The site on the carrier domain of the nonribosomal peptide synthetase aclP, from Aspergillus oryzae, posed a problem of mixed chemistry. Leucines and a tyrosine lay among polar side chains and exposed backbone, so a binder had to cover greasy surface without stranding groups that would otherwise hydrogen-bond to water. All structures and effects of substitutions were inferred by computation, not measured.

The target: SPMEKLVGDAFRDILQLGKDVALHTHSSFRELGGHSLLQLLLATRISQGVNRQVPLYVVAQHDRIDHLAAAIDSGL

The starting design, an 81-residue helical minibinder: SLLGVMEAFLAQADLEAKDAIEKGESLDEIIKAFEKQKDVNIEFMKENASDEEVKIFKKDYKDFLKKLKKMAKEAKKKRKQ

Folding the sequences together gives this model.
Amino acid sequence: SPMEKLVGDAFRDILQLGKDVALHTHSSFRELGGHSLLQLLLATRISQGVNRQVPLYVVAQHDRIDHLAAAIDSGL
Amino acid sequence: SLLGVMEAFLAQADLEAKDAIEKGESLDEIIKAFEKQKDVNIEFMKENASDEEVKIFKKDYKDFLKKLKKMAKEAKKKRKQ
């Protein structure tokens, strides 16, 4: 989905992943090397992409691309 | 509890900020992100927690931001020495 692409691009940017790293809808931010401070930066990056502020709790509680994209789409 | 989850997040973030400084990384983007997100994070807490929990979170958020700014200032001083 478009939101999953936006979230995946944000994952790649924040985790500094190369284009050769495959991202899937089930990809986990923490399993890819993410942690609490990076989740803050992730929330900022996603907020810029969707042109609204996404609460930190939403990012912290939805670790997978698909779950986080669904949460953002639902208006969380 | 939502407050407990957020306080655990801030505690972990504190440890990670200290590690980042030891590695020579800047906290400037992190501080800016916390400042930008303050209102939305507090509003989310207001919608999902008690008034007492909101008061505690506001204080914790403000105190954590102050701590990050102090750590960043001290790190810059050490690099000049």

Each trial was compared with the working design, the best so far. All substitutions were in the binder.

## Trial 1: Positions 9, 13, 16 and 33

Together, p.Phe9Met, p.Ala13Arg, p.Glu16Ile and p.Ala33Leu were predicted to weaken binding. In binder helix 1, Phe9 had rested against target Ser36, Gln39, Leu56 and Ala60, while Glu16 hydrogen-bonded to target His35 and the backbone of Ser36 and Leu37. An isoleucine side chain cannot make those bonds, a plausible cost, but the variant could not be placed reliably.

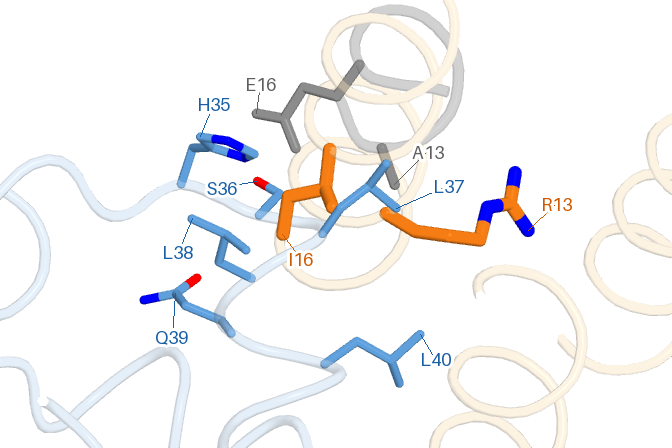
Substitutions p.Glu16Ile and p.Ala13Arg overlaid on the earlier pose near target His35, Ser36 and Leu37, with old side chains gray, new ones orange and target residues blue. Throughout, dashed lines are the polar contacts of just the one model drawn; only those that persist from model to model count as bonds in the text.

## Trial 2: Positions 13, 30 and 40

Combining p.Ala13Phe, p.Ile30Leu and p.Val40His gave a poorer predicted binder, of uncertain orientation. In binder helix 2, Ile30 had covered target Leu37, Leu40 and Leu41, and Val40 had met target Gln53 and Pro55. Reshaping these aliphatic contacts may have spoiled the fit, though no substitution was isolated.

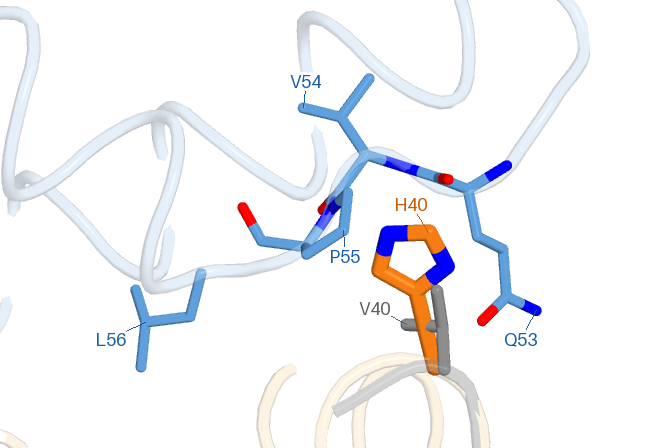
Substitution p.Val40His overlaid on the earlier pose near target Gln53 and Pro55.

## Trial 3: Positions 16, 29 and 34

The set p.Glu16Trp, p.Glu29Val and p.Phe34Tyr was expected to hurt. Tryptophan replaced the binder's hydrogen-bonding carboxylate, and tyrosine added a hydroxyl to a ring that had lain against target Leu40. Either could have been costly, but no dependable complex emerged to distinguish them.

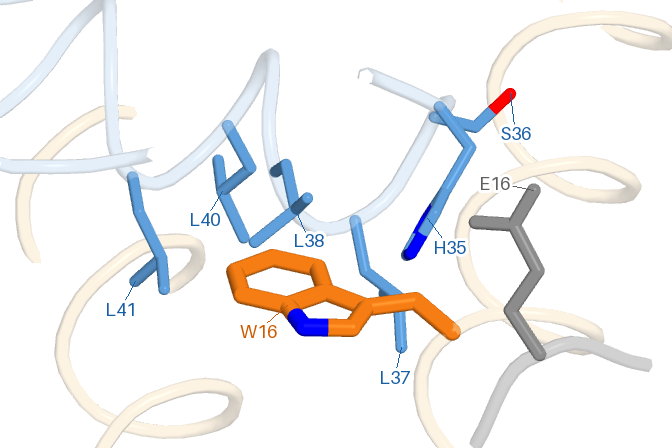
Substitution p.Glu16Trp superposed on the earlier pose beside target His35, Ser36 and Leu37.

## Trial 4: Positions 2, 13, 16 and 36

With p.Leu2Asn, p.Ala13Gln, p.Glu16Leu and p.Lys36Asn, predicted binding weakened. Binder Leu2 had offered nonpolar surface to target Tyr57, and Glu16 again gave way to a hydrophobe. The repetition suggested that position 16 needed a hydrogen-bond acceptor, although the new contacts were unresolved.

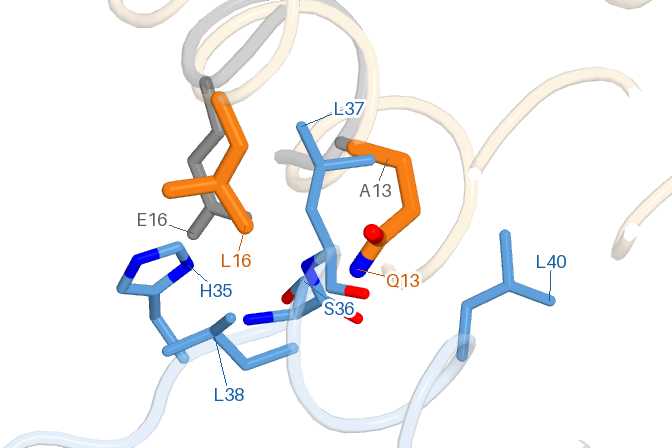
Substitutions p.Glu16Leu and p.Ala13Gln overlaid on the earlier pose near target His35, Ser36 and Leu37.

## Trial 5: Positions 2, 13 and 16

Introducing p.Leu2Pro, p.Ala13Phe and p.Glu16Asp gave a far better predicted binder, which became the working design. Where binder Ala13 had only grazed target Ser36 and Leu37, Phe13 lay against both and reached Leu40, probably shielding the leucines from water. The shorter Asp16 gave up the hydrogen bond to target His35 but bonded to both the backbone and side chain of Ser36. Pro2 kept the contact with target Tyr57.

Elsewhere, binder Gln37 gained bonds to the backbone of target Val54 and Leu56. Phe13 had also appeared in the poorer variant of trial 2, so context evidently mattered, and the credit belonged to the trio.

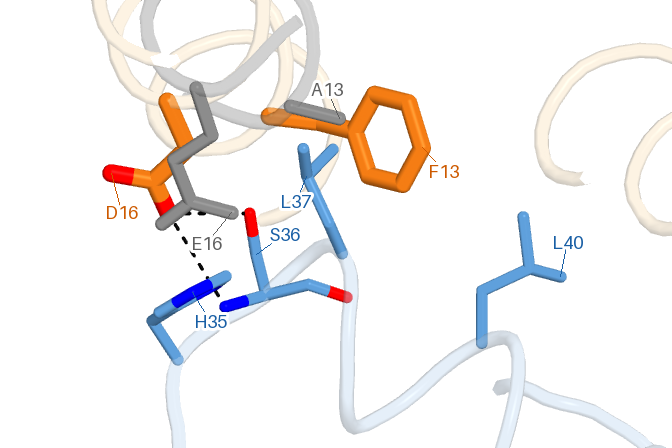
Substitutions p.Glu16Asp and p.Ala13Phe with target His35, Ser36, Leu37 and Leu40.

## Trial 6: Position 37

Alone, p.Gln37Ala left predicted binding about the same and was not kept. Alanine lost the bonds to the backbone of target Val54 and Leu56 and only brushed Leu40, while binder Asn41 also lost contacts. The contacts did not explain why this cost so little.

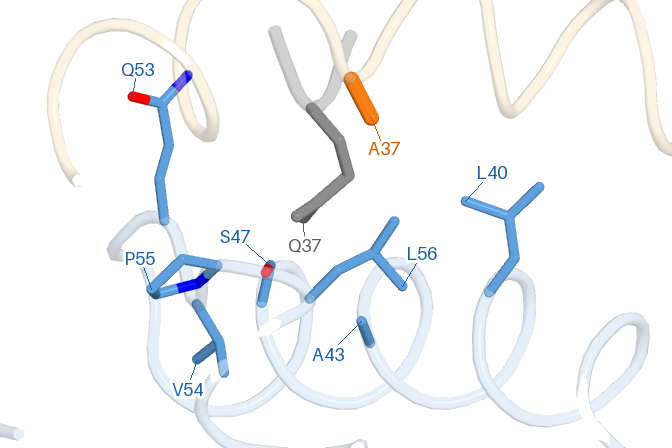
Substitution p.Gln37Ala with target Leu40, Val54 and Leu56.

## Trial 7: Position 33

The substitution p.Ala33Leu was predicted to strengthen binding and was carried forward. Alanine had touched only target Leu40, whereas leucine also reached Thr44, presumably burying more nonpolar surface. Its neighbours adjusted, with binder Phe34 shifting from target Leu40 to Leu56. In trial 1, other substitutions or the different background had apparently hidden this benefit.

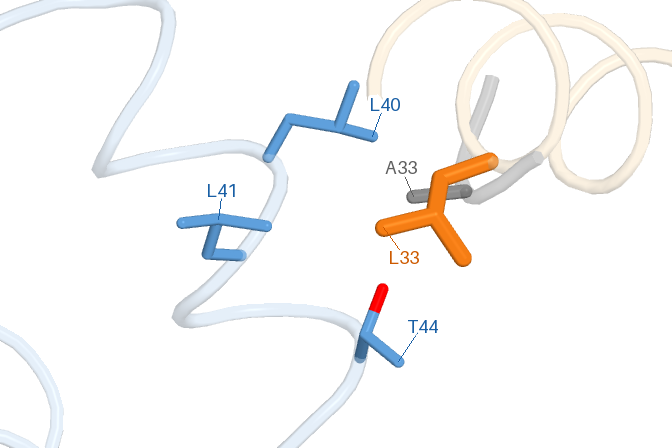
Substitution p.Ala33Leu beside target Leu40, Leu41 and Thr44.

## Trial 8: Position 29

The charge reversal p.Glu29Lys was expected to make little difference, and glutamate stayed. It had no persistent target partner, and lysine merely skimmed target Leu41, so charge probably mattered little at this rim position.

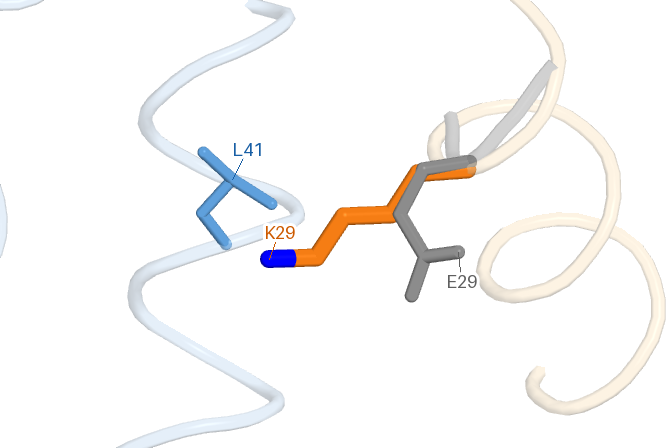
Substitution p.Glu29Lys near target Leu41.

## Trial 9: Positions 5, 12, 17 and 80

Together, p.Val5Asn, p.Gln12Ala, p.Ala17Ser and p.Lys80Ala were expected to help, and all entered the working design. Binder Asn5 preserved valine's contacts with target Tyr57 and Gln61 and added hydrogen bonds to both, as suits an amide among polar partners. Binder positions 12 and 17 stayed marginal, and 80 had no lasting contact. Binder Phe13 also gained a backbone hydrogen bond to target Ser36. Asn5 offered the likeliest explanation, but was not tested alone.

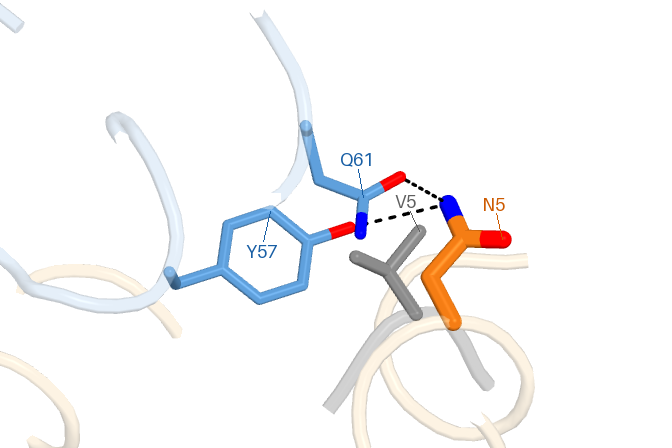
Substitution p.Val5Asn with target Tyr57 and Gln61.

## Trial 10: Positions 9, 12, 30 and 33

The combination p.Phe9Ser, p.Ala12Tyr, p.Ile30Met and p.Leu33Asn was predicted to weaken binding greatly. Serine removed the binder's broadly contacting Phe9 ring, and asparagine put an amide where leucine had covered target Leu40. Lost hydrophobic burial was a reasonable inference, though the variant's placement was unreliable.

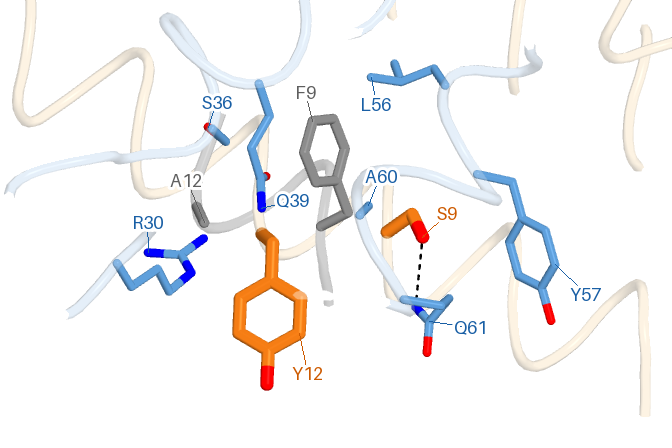
Substitutions p.Phe9Ser and p.Ala12Tyr with target Arg30, Ser36, Gln39 and Leu56.

## Trial 11: Glutamine at 13

By itself, p.Phe13Gln made a far poorer predicted binder. The ring had spanned target Ser36, Leu37 and Leu40, and with glutamine no trustworthy arrangement remained. This isolated binder position 13 as important, probably because a flexible amide is a poor cover for leucines.

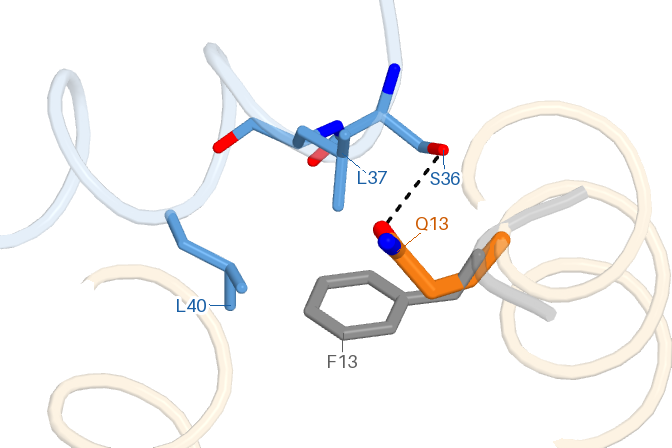
Substitution p.Phe13Gln beside target Ser36, Leu37 and Leu40.

## Trial 12: Positions 33, 37 and 44

Making p.Leu33Phe, p.Gln37Leu and p.Phe44Leu was expected to hurt badly, and left the docking uncertain. Binder Phe44 had covered target Pro55, Tyr57 and Val58, a patch that leucine might not span, while Phe33 might have crowded target Leu40. Since alanine had been tolerated at binder position 37, losing its hydrogen bonds seemed an insufficient explanation.

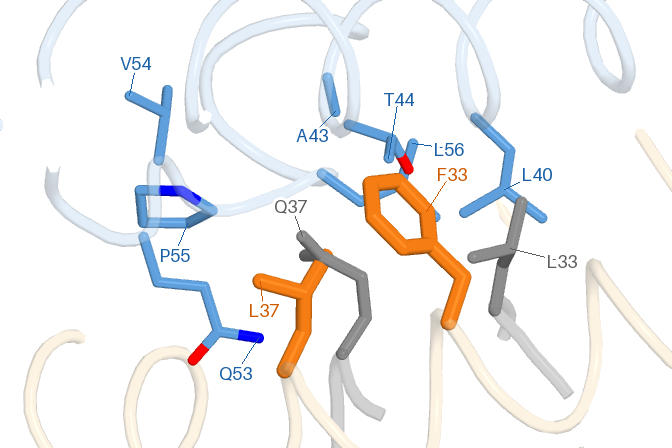
Substitutions p.Gln37Leu and p.Leu33Phe overlaid on the earlier pose near target Leu40, Thr44 and Leu56.

## Trial 13: Positions 9, 40 and 44

Predicted binding weakened sharply with p.Phe9Leu, p.Val40Arg and p.Phe44Tyr. These shrank the binder's ring against target Leu56 to an aliphatic group, put a charge where valine had met target Pro55, and added a hydroxyl nearby. Each could have disturbed nonpolar packing, but the new geometry was too doubtful to judge.

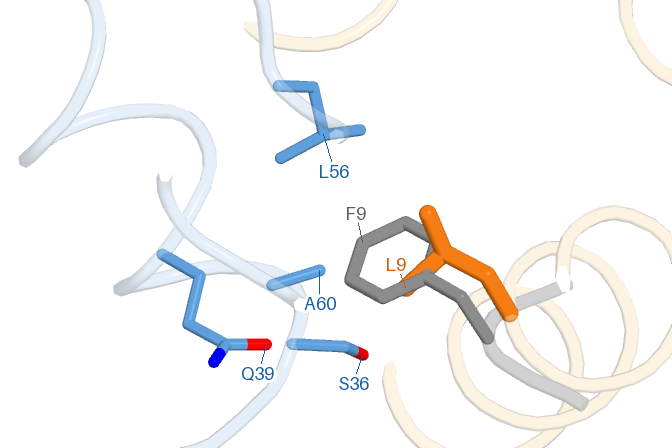
Substitution p.Phe9Leu with target Ser36, Gln39, Leu56 and Ala60.

## Trial 14: Positions 1, 9, 37 and 40

A much poorer predicted binder resulted from p.Ser1Met, p.Phe9Tyr, p.Gln37Phe and p.Val40Tyr. Binder Gln37 and Val40 had both lain against target Pro55, where two added rings may not have fitted, and Tyr9 brought a hydroxyl needing a partner. Without a reliable complex, both explanations remained conjecture.

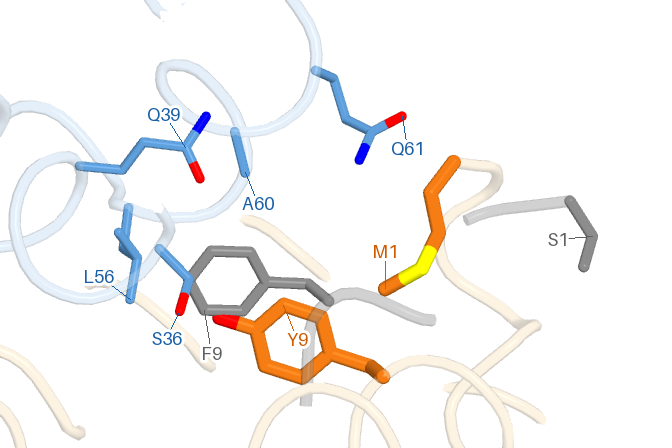
Substitutions p.Phe9Tyr and p.Ser1Met superposed on the earlier pose near target Gln39, Leu56, Ala60 and Gln61.

## Trial 15: Positions 5, 30 and 34

The trio p.Asn5Leu, p.Ile30Val and p.Phe34Asn was predicted to weaken binding severely. Leucine could not reproduce the amide's bonds to target Tyr57 and Gln61. The other two substitutions withdrew nonpolar surface that had faced target Leu37, Leu40 and Leu56. Both losses may have contributed, though the variant's contacts could not be assigned.

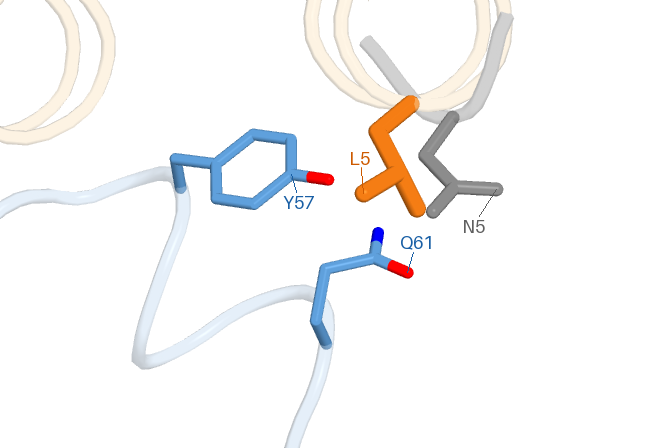
Substitution p.Asn5Leu overlaid on the earlier pose beside target Tyr57 and Gln61.

## Trial 16: Serine at 13

The single substitution p.Phe13Ser was expected to hurt and was not adopted. Serine kept the backbone hydrogen bond to target Ser36 and added one through its side chain, but lost the ring's packing against target Leu37 and Leu40. Binder Phe34 picked up contacts with those leucines, which may help explain why serine cost less than glutamine had. Polar bonding apparently could not replace the ring.

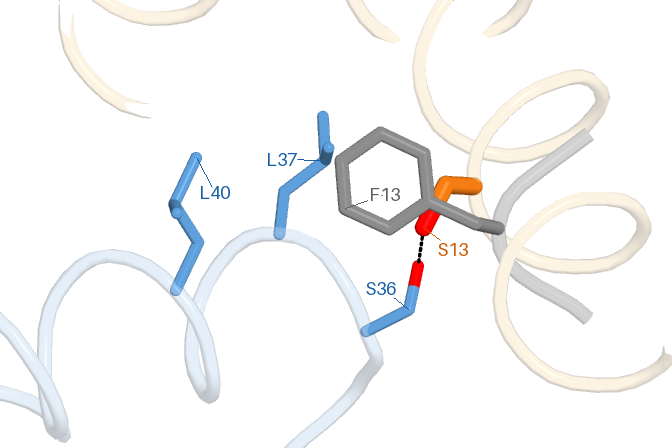
Substitution p.Phe13Ser with target Ser36, Leu37 and Leu40.

## The resulting design

The best design came from trial 9 and was a far better predicted binder than the start. It carried p.Leu2Pro, p.Val5Asn, p.Gln12Ala, p.Ala13Phe, p.Glu16Asp, p.Ala17Ser, p.Ala33Leu and p.Lys80Ala, and its interface was modelled with confidence.

Its sequence: SPLGNMEAFLAAFDLDSKDAIEKGESLDEIIKLFEKQKDVNIEFMKENASDEEVKIFKKDYKDFLKKLKKMAKEAKKKRAQ

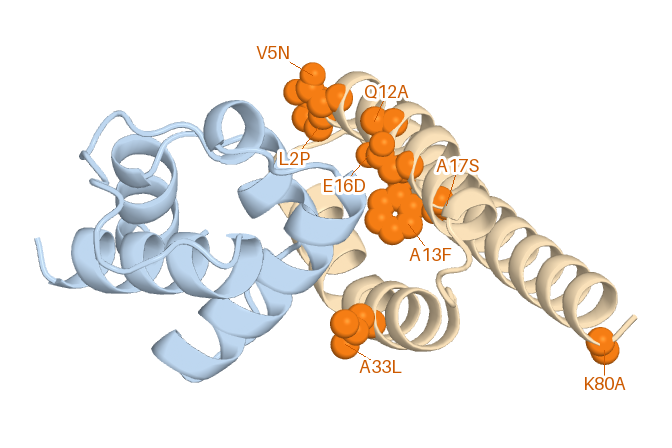
The whole final complex, with the target pale blue, the binder pale orange and side chains differing from the start as orange spheres.

The predictions favored nonpolar cover for target Leu37 and Leu40, supplied by binder Phe13, Leu33 and Ile30, the first two supported by single substitutions. They also favored keeping binder Phe9, Phe34, Val40 and Phe44 around the target stretch from Pro55 to Ala60, although that evidence came only from combined changes.

At the polar margins, the preferred designs had a carboxylate at binder position 16 facing target Ser36, and a small amide at position 5 facing target Tyr57 and Gln61. Binder position 29 tolerated a charge reversal, and 37 tolerated alanine despite losing hydrogen bonds. The predictions argued most directly against polar residues at binder position 13, and more tentatively against hydrophobes at 16, bulky residues at 37 and 40, and replacing the other interface phenylalanines.